# Fitting an antibody Fv to a phage tail assembly chaperone

This site on the phage XkdN-like tail assembly chaperone (TAC) poses a mixed chemical problem. Acidic and basic side chains lie among tryptophans, a proline and glycines, so a binder must cover nonpolar surface while finding partners for the charges it buries.

Target sequence: MSKTEIIGQATPEQIQEWKGKNGGVIFKITVTDKEEKKHVCYLRKPRRKDISAASVAARVDQLKFNETLMRQCWLGGDPEIRTDDDLFLAASGQVADIVEVAEAELEKL

Starting Fv: VH: QVQLVQSGAEVKKPGASVKVSCKASGYTFTDHAMHWVRQAPGQGLEWMGYINPRRGTTKYNEKFKGKATMTSDTSASTAYMELSSLRSDDTAVYYCARGGKESLVIDYWGQGTTVTVSS VL: DIVMTQSPSTLSASVGDRVTITCKASQSVFRYLAWYQQKPGKAPKLLISDATSLESGVPSRFSGSGSGTEFTLTISSLQPDDFATYFCQQYDLLPFTFGQGTKLEIK

All binding verdicts come from assessing modelled interfaces, so structures and outcomes alike are computed, not measured. Binder residues are marked VH or VL and numbered sequentially along each chain; unmarked residues are the target's.

## Trial 1: VH Arg54Lys

In CDR-H2, VH Arg54 forms a salt bridge with Glu5. Lysine leaves predicted binding about unchanged, and the starting design remains the running best. The bridge persists, suggesting that either cation serves.

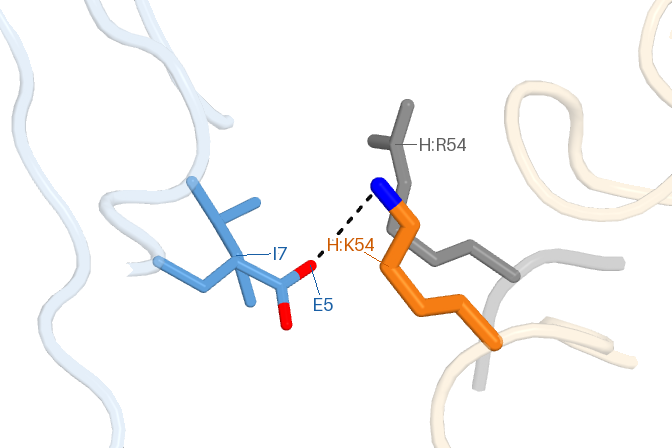
VH Arg54Lys beside Glu5 and Ile7, with the old side chain gray, the new one orange and target residues blue. Here and below, any dashes link polar atoms that lie close in one sampled model; the description keeps to bonds found in a majority of the models.

## Trial 2: VH Lys59Arg + VH Leu104Gly

VH Lys59 hydrogen-bonds to the Thr83 backbone, while VH Leu104 in CDR-H3 rests against Pro79. The pair is predicted to weaken binding greatly and is dropped. No reliable pose emerges, though glycine plausibly sacrifices nonpolar contact and loosens the loop.

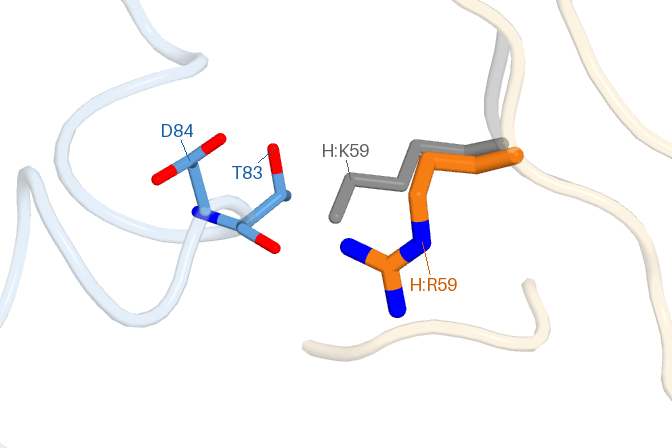
VH Lys59Arg, overlaid on the earlier pose, near Thr83 and Asp84.

## Trial 3: VH Tyr50Asn + VL Ser28Gly

VH Tyr50 lies against Glu80 and hydrogen-bonds to it and Thr83; VL Ser28 in CDR-L1 grazes Arg71. These substitutions are expected to hurt badly and are discarded. The complex cannot be placed confidently, but asparagine may be too short to replace tyrosine's contacts.

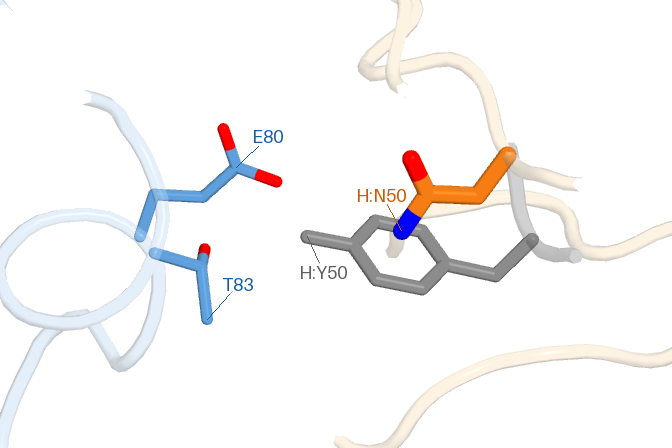
VH Tyr50Asn with Glu80 and Thr83.

## Trial 4: VH Glu102Leu + VL Tyr32Phe

VH Glu102 in CDR-H3 only skims Trp18, Trp74, Gly76, Gly77 and Pro79. VL Tyr32 leans on Arg71 and Arg82 and hydrogen-bonds to the Arg71 backbone. Together the substitutions are predicted to strengthen binding, giving a new running best.

Leucine settles against Gly8, Ala10, Trp18 and Gly77, with a backbone-to-backbone hydrogen bond to Gly77. Phenylalanine loses tyrosine's hydrogen bond but keeps both arginines and adds Trp74. Elsewhere, VH Tyr50 loses its bond to Glu80. Better nonpolar packing probably outweighs these losses, though this trial cannot divide the credit.

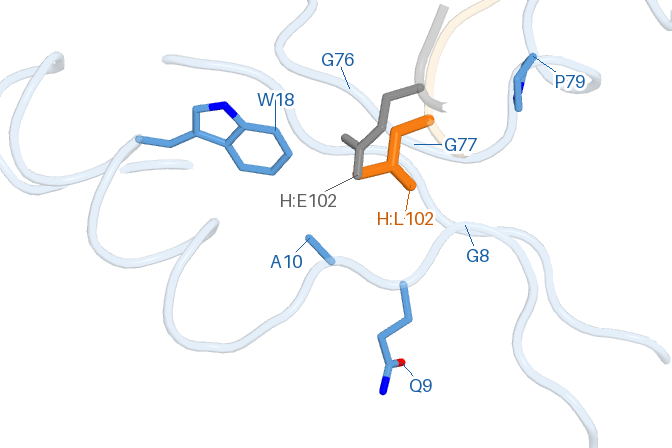
VH Glu102Leu among Gly8, Ala10, Trp18 and Gly77.

## Trial 5: VL Arg31Lys

VL Arg31 in CDR-L1 donates a hydrogen bond to the Trp74 backbone. Lysine is expected to help and joins the running best. It makes the same bond, so the contacts do not explain the gain.

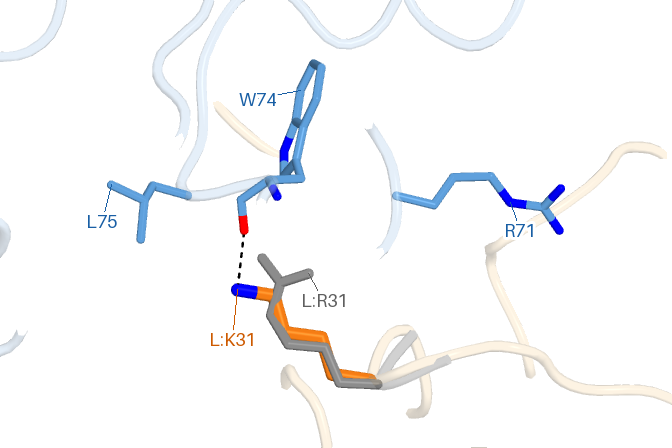
VL Arg31Lys near Arg71, Trp74 and Leu75.

## Trial 6: VH Arg55His + VH Ile106Thr

VH Arg55 in CDR-H2 forms salt bridges with Glu80 and Asp84, whereas VH Ile106 in CDR-H3 has no lasting target contact. Predicted binding strengthens, and both substitutions carry forward.

Histidine hydrogen-bonds to Glu80, VH Thr57 loses its bond to that residue, and the new threonine makes no steady contact. A compact partner may suit Glu80, or threonine may influence loop shape; neither effect is isolated.

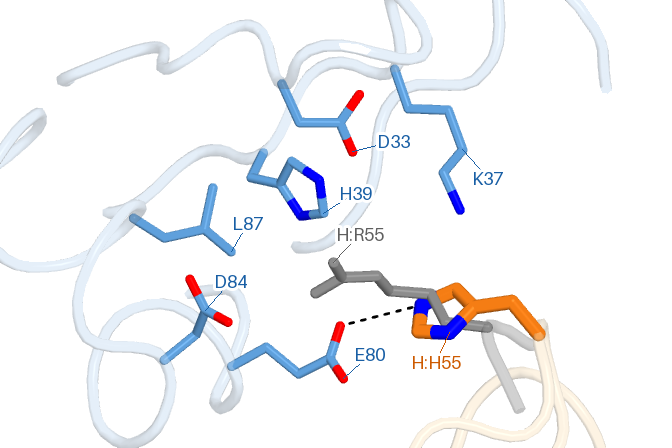
VH Arg55His with Asp33, His39, Glu80 and Asp84.

## Trial 7: VH Leu102Gln + VL Ser28Tyr

VH Leu102 covers Gly8, Ala10 and Gly77 and bonds to the Gly77 backbone; VL Ser28 brushes Arg71. This combination is expected to hurt, so the running best stands. Glutamine retains only packing against Gly77, and tyrosine just reaches Gln72. The lost contacts may contribute, but so may the bulky tyrosine.

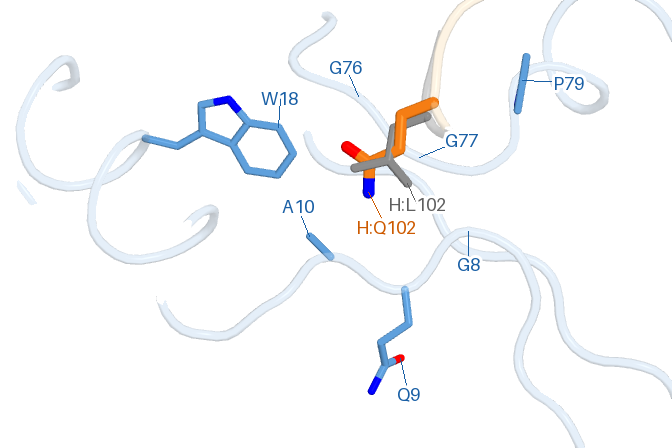
VH Leu102Gln near Gly8, Ala10 and Gly77.

## Trial 8: VH Leu102Ile + VL Phe32Tyr

VH Leu102 occupies the patch around Gly77, and VL Phe32 contacts Arg71, Trp74 and Arg82. The variant is predicted to weaken binding sharply and is set aside. Without a dependable pose, either isoleucine's branching near the backbone or the restored hydroxyl could be responsible.

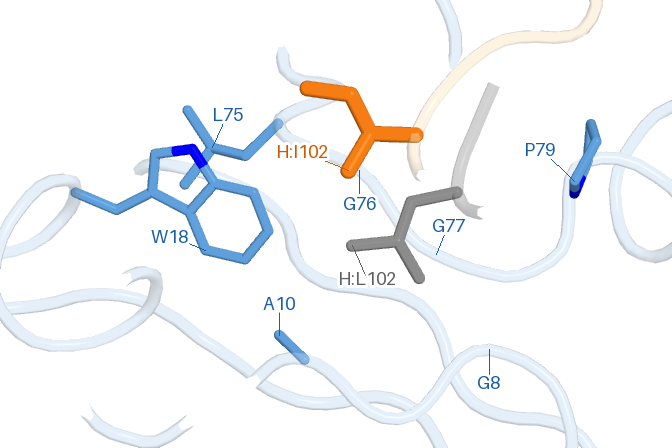
VH Leu102Ile among Gly8, Ala10, Trp18 and Gly77.

## Trial 9: VH Asn52Gln + VL Leu94Phe

VH Asn52 in CDR-H2 nestles against Glu80 and hydrogen-bonds to it; VL Leu94 in CDR-L3 touches Thr83. Enlarging both is expected to hurt severely, and neither change is kept.

Glutamine scarcely meets Glu80, while phenylalanine stays on Thr83. VL Asp92 gains packing against Arg71, but VH Tyr50 and VH Lys59 lose their bonds to Thr83, and VH Arg54 leaves Ile7. The added bulk seems to displace CDR-H2.

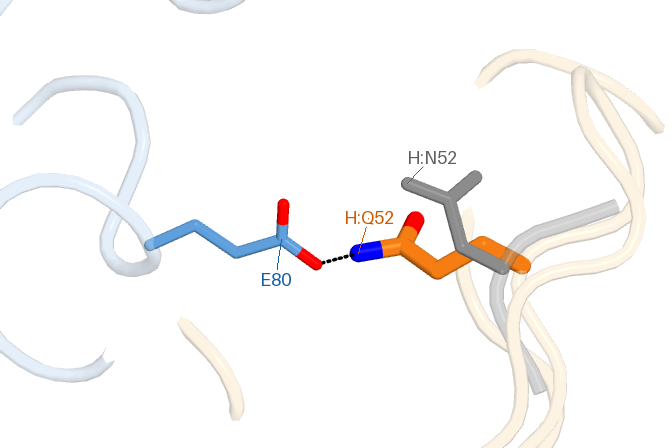
VH Asn52Gln beside Glu80.

## Trial 10: VL Tyr91Trp

VL Tyr91 in CDR-L3 hydrogen-bonds through its backbone to Arg82. Tryptophan is predicted to weaken binding and is not retained. It only grazes Arg82, which also loses contact with VH Leu104. The larger ring probably disturbs the fit around that arginine.

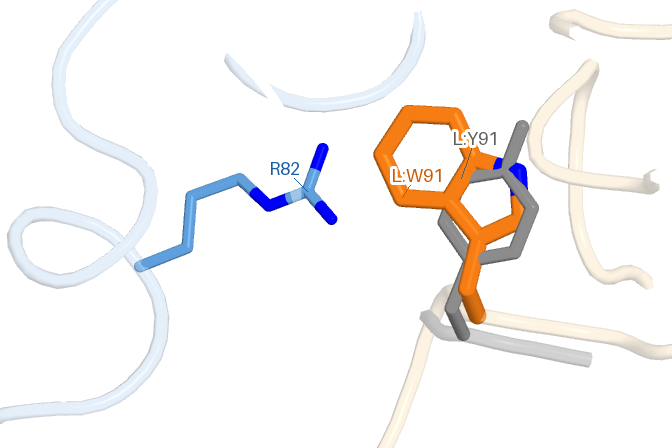
VL Tyr91Trp beside Arg82.

## Trial 11: VH Arg54His + VL Phe30Gly

VH Arg54 pairs with Glu5 and touches Ile7, while VL Phe30 spans the helical residues Thr68, Arg71 and Gln72. A large loss of binding is predicted, leaving the running best in place. The pose is uncertain, but mostly neutral histidine would be a poor salt-bridge partner, and glycine cannot replace an aromatic face.

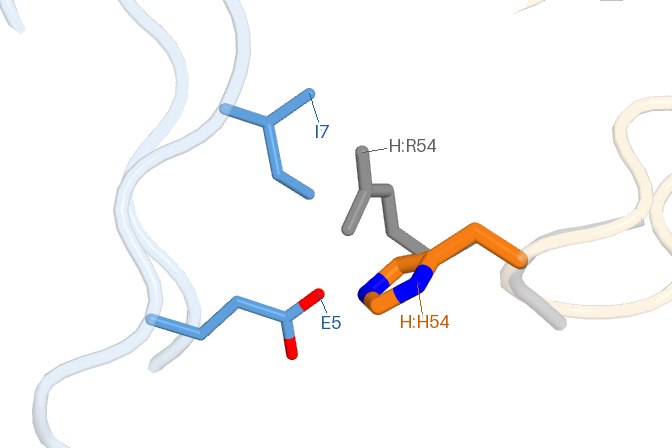
VH Arg54His, overlaid on the earlier pose, with Glu5 and Ile7.

## Trial 12: VH Leu102Glu + VH Leu104Pro

VH Leu102 sits on Gly8, Ala10 and Gly77, and VH Leu104 now touches Pro79, Arg82 and Thr83. Replacing both is expected to hurt greatly, so the leucines stay.

Glutamate keeps the Gly77 backbone bond and contacts Ala10, Trp18 and Gly76; proline reaches only Pro79. Despite new packing by VH Lys59 and VL Asp92, VH Tyr50 loses its Thr83 bond and VH Asn52 loses Glu80. Charge on a nonpolar patch and a constrained loop are both plausible costs.

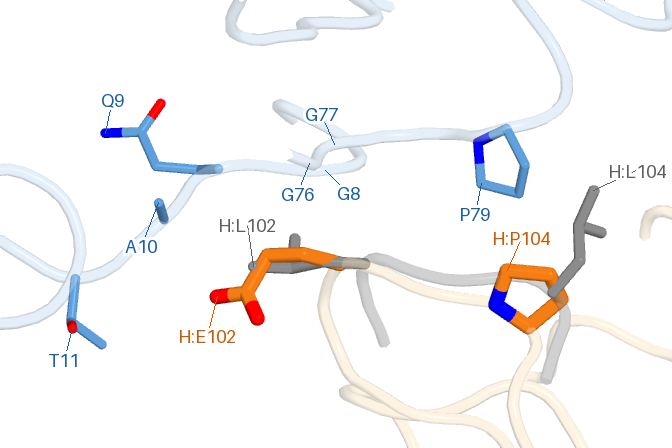
VH Leu102Glu + VH Leu104Pro near Ala10, Gly76, Gly77 and Pro79.

## Trial 13: VH Thr57Asn + VL Asp92Gln

VH Thr57 lightly touches Glu80. VL Asp92 forms salt bridges with Arg71 and Arg82, plus a backbone hydrogen bond to the latter. Predicted binding holds about level, and the running best is unchanged.

Asparagine has no steady contact, while glutamine hydrogen-bonds to both arginines, lies against Arg71 and keeps the backbone bond. VH Asn52 and VL Leu93 lose packing. Neutral hydrogen bonds may therefore stand in for these salt bridges.

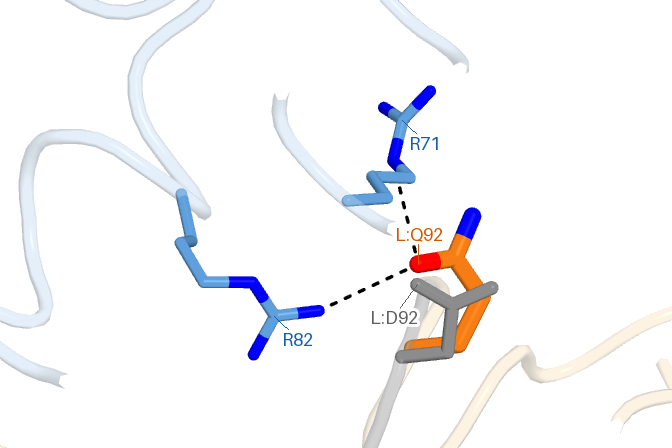
VL Asp92Gln with Arg71 and Arg82.

## Trial 14: VH Tyr50Arg + VH Leu104Phe

VH Tyr50 touches and hydrogen-bonds to Thr83, and VH Leu104 covers Pro79, Arg82 and Thr83. The substitutions are predicted to weaken binding substantially and are dropped.

Arginine forms a salt bridge with Glu80, phenylalanine meets Pro79, Glu80 and Thr83, and VL Asp92 gains packing against Arg71. However, VH Asn52 loses Glu80 and VH Lys59 loses its Thr83 bond. The new contacts apparently cannot repay the disrupted network.

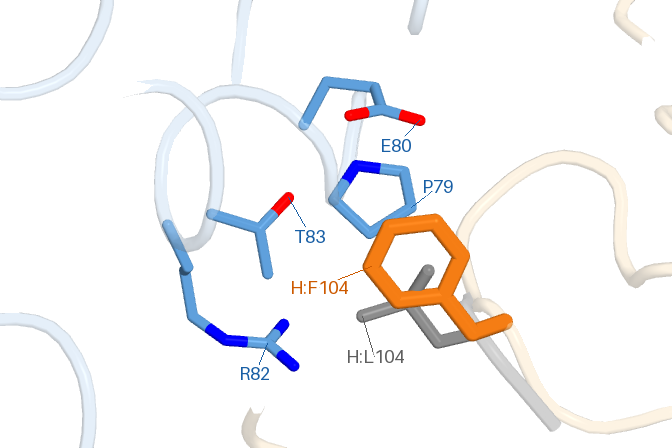
VH Leu104Phe among Pro79, Glu80, Arg82 and Thr83.

## Trial 15: VH Leu102Gln + VL Tyr91Val

VH Leu102 lies over Gly8, Ala10 and Gly77, and the VL Tyr91 backbone bonds to Arg82. This pair is expected neither to help nor to hurt appreciably and is not adopted.

Glutamine now hydrogen-bonds to the Gly8 and Gln9 backbones while touching Gly77. Valine preserves the Arg82 bond, and VH Tyr50 regains its bond to Glu80. Glutamine may be tolerable when its amide finds partners, as it does not in trial 7, although the accompanying substitution also differs.

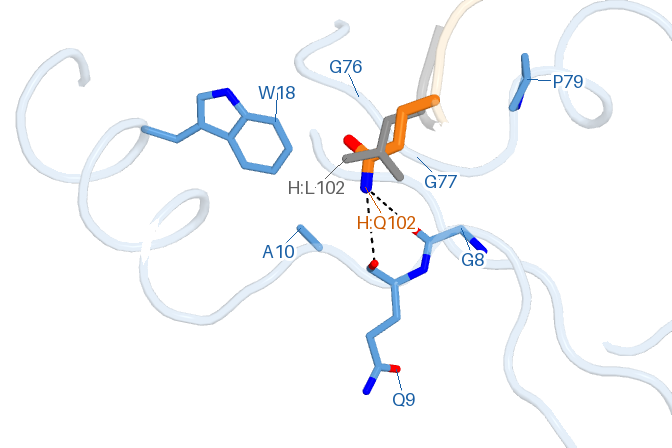
VH Leu102Gln with Gly8, Gln9 and Gly77.

## Trial 16: VL Phe32Tyr

VL Phe32 rests against Arg71, Trp74 and Arg82. Adding back the hydroxyl alone is predicted to weaken binding greatly, so phenylalanine stays. No trustworthy pose shows why. This substitution could account for trial 8, yet the starting design accommodates tyrosine, so the penalty probably depends on the other adopted changes.

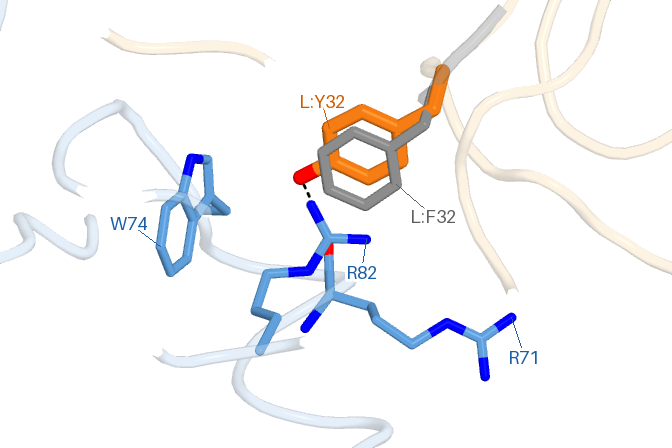
VL Phe32Tyr with Arg71, Trp74 and Arg82.

## What the predictions favor

The overall best, from trial 6, carries VH Arg55His + VH Glu102Leu + VH Ile106Thr + VL Arg31Lys + VL Tyr32Phe. Its interface is confidently modelled, and it is predicted to bind far better than the start.

Final Fv: VH: QVQLVQSGAEVKKPGASVKVSCKASGYTFTDHAMHWVRQAPGQGLEWMGYINPRHGTTKYNEKFKGKATMTSDTSASTAYMELSSLRSDDTAVYYCARGGKLSLVTDYWGQGTTVTVSS VL: DIVMTQSPSTLSASVGDRVTITCKASQSVFKFLAWYQQKPGKAPKLLISDATSLESGVPSRFSGSGSGTEFTLTISSLQPDDFATYFCQQYDLLPFTFGQGTKLEIK

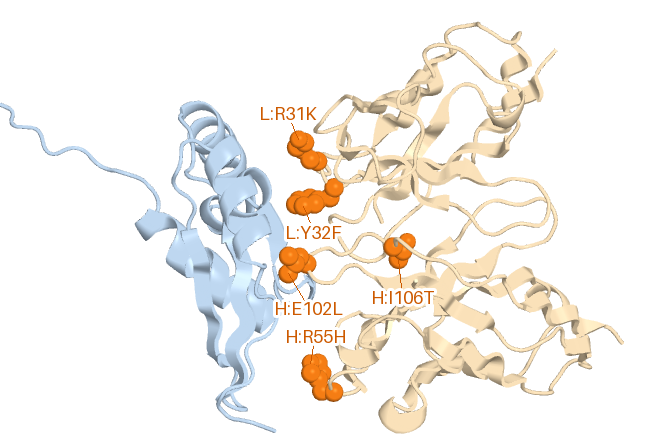
The final complex, with the target pale blue, the binder pale orange and substituted side chains as orange spheres.

The predictions favor closely fitted nonpolar groups, most clearly phenylalanine at VL 32 against Arg71, Trp74 and Arg82. Paired substitutions lend less direct support to phenylalanine at VL 30, leucine at VH 104 and leucine at VH 102, where glutamine can also be tolerated.

Around Glu80 and Thr83, they favor the hydrogen-bond network of VH Tyr50, VH Asn52, VH His55 and VH Lys59. VH 54 accepts arginine or lysine opposite Glu5, VL 31 prefers lysine, and VL 92 can meet the target's arginines with an acid or an amide.

The changes to avoid, on these predictions, are a hydroxyl on VL Phe32, tryptophan at VL 91 and, more tentatively, glycine or proline at packing positions and extra bulk around Glu80 and Thr83.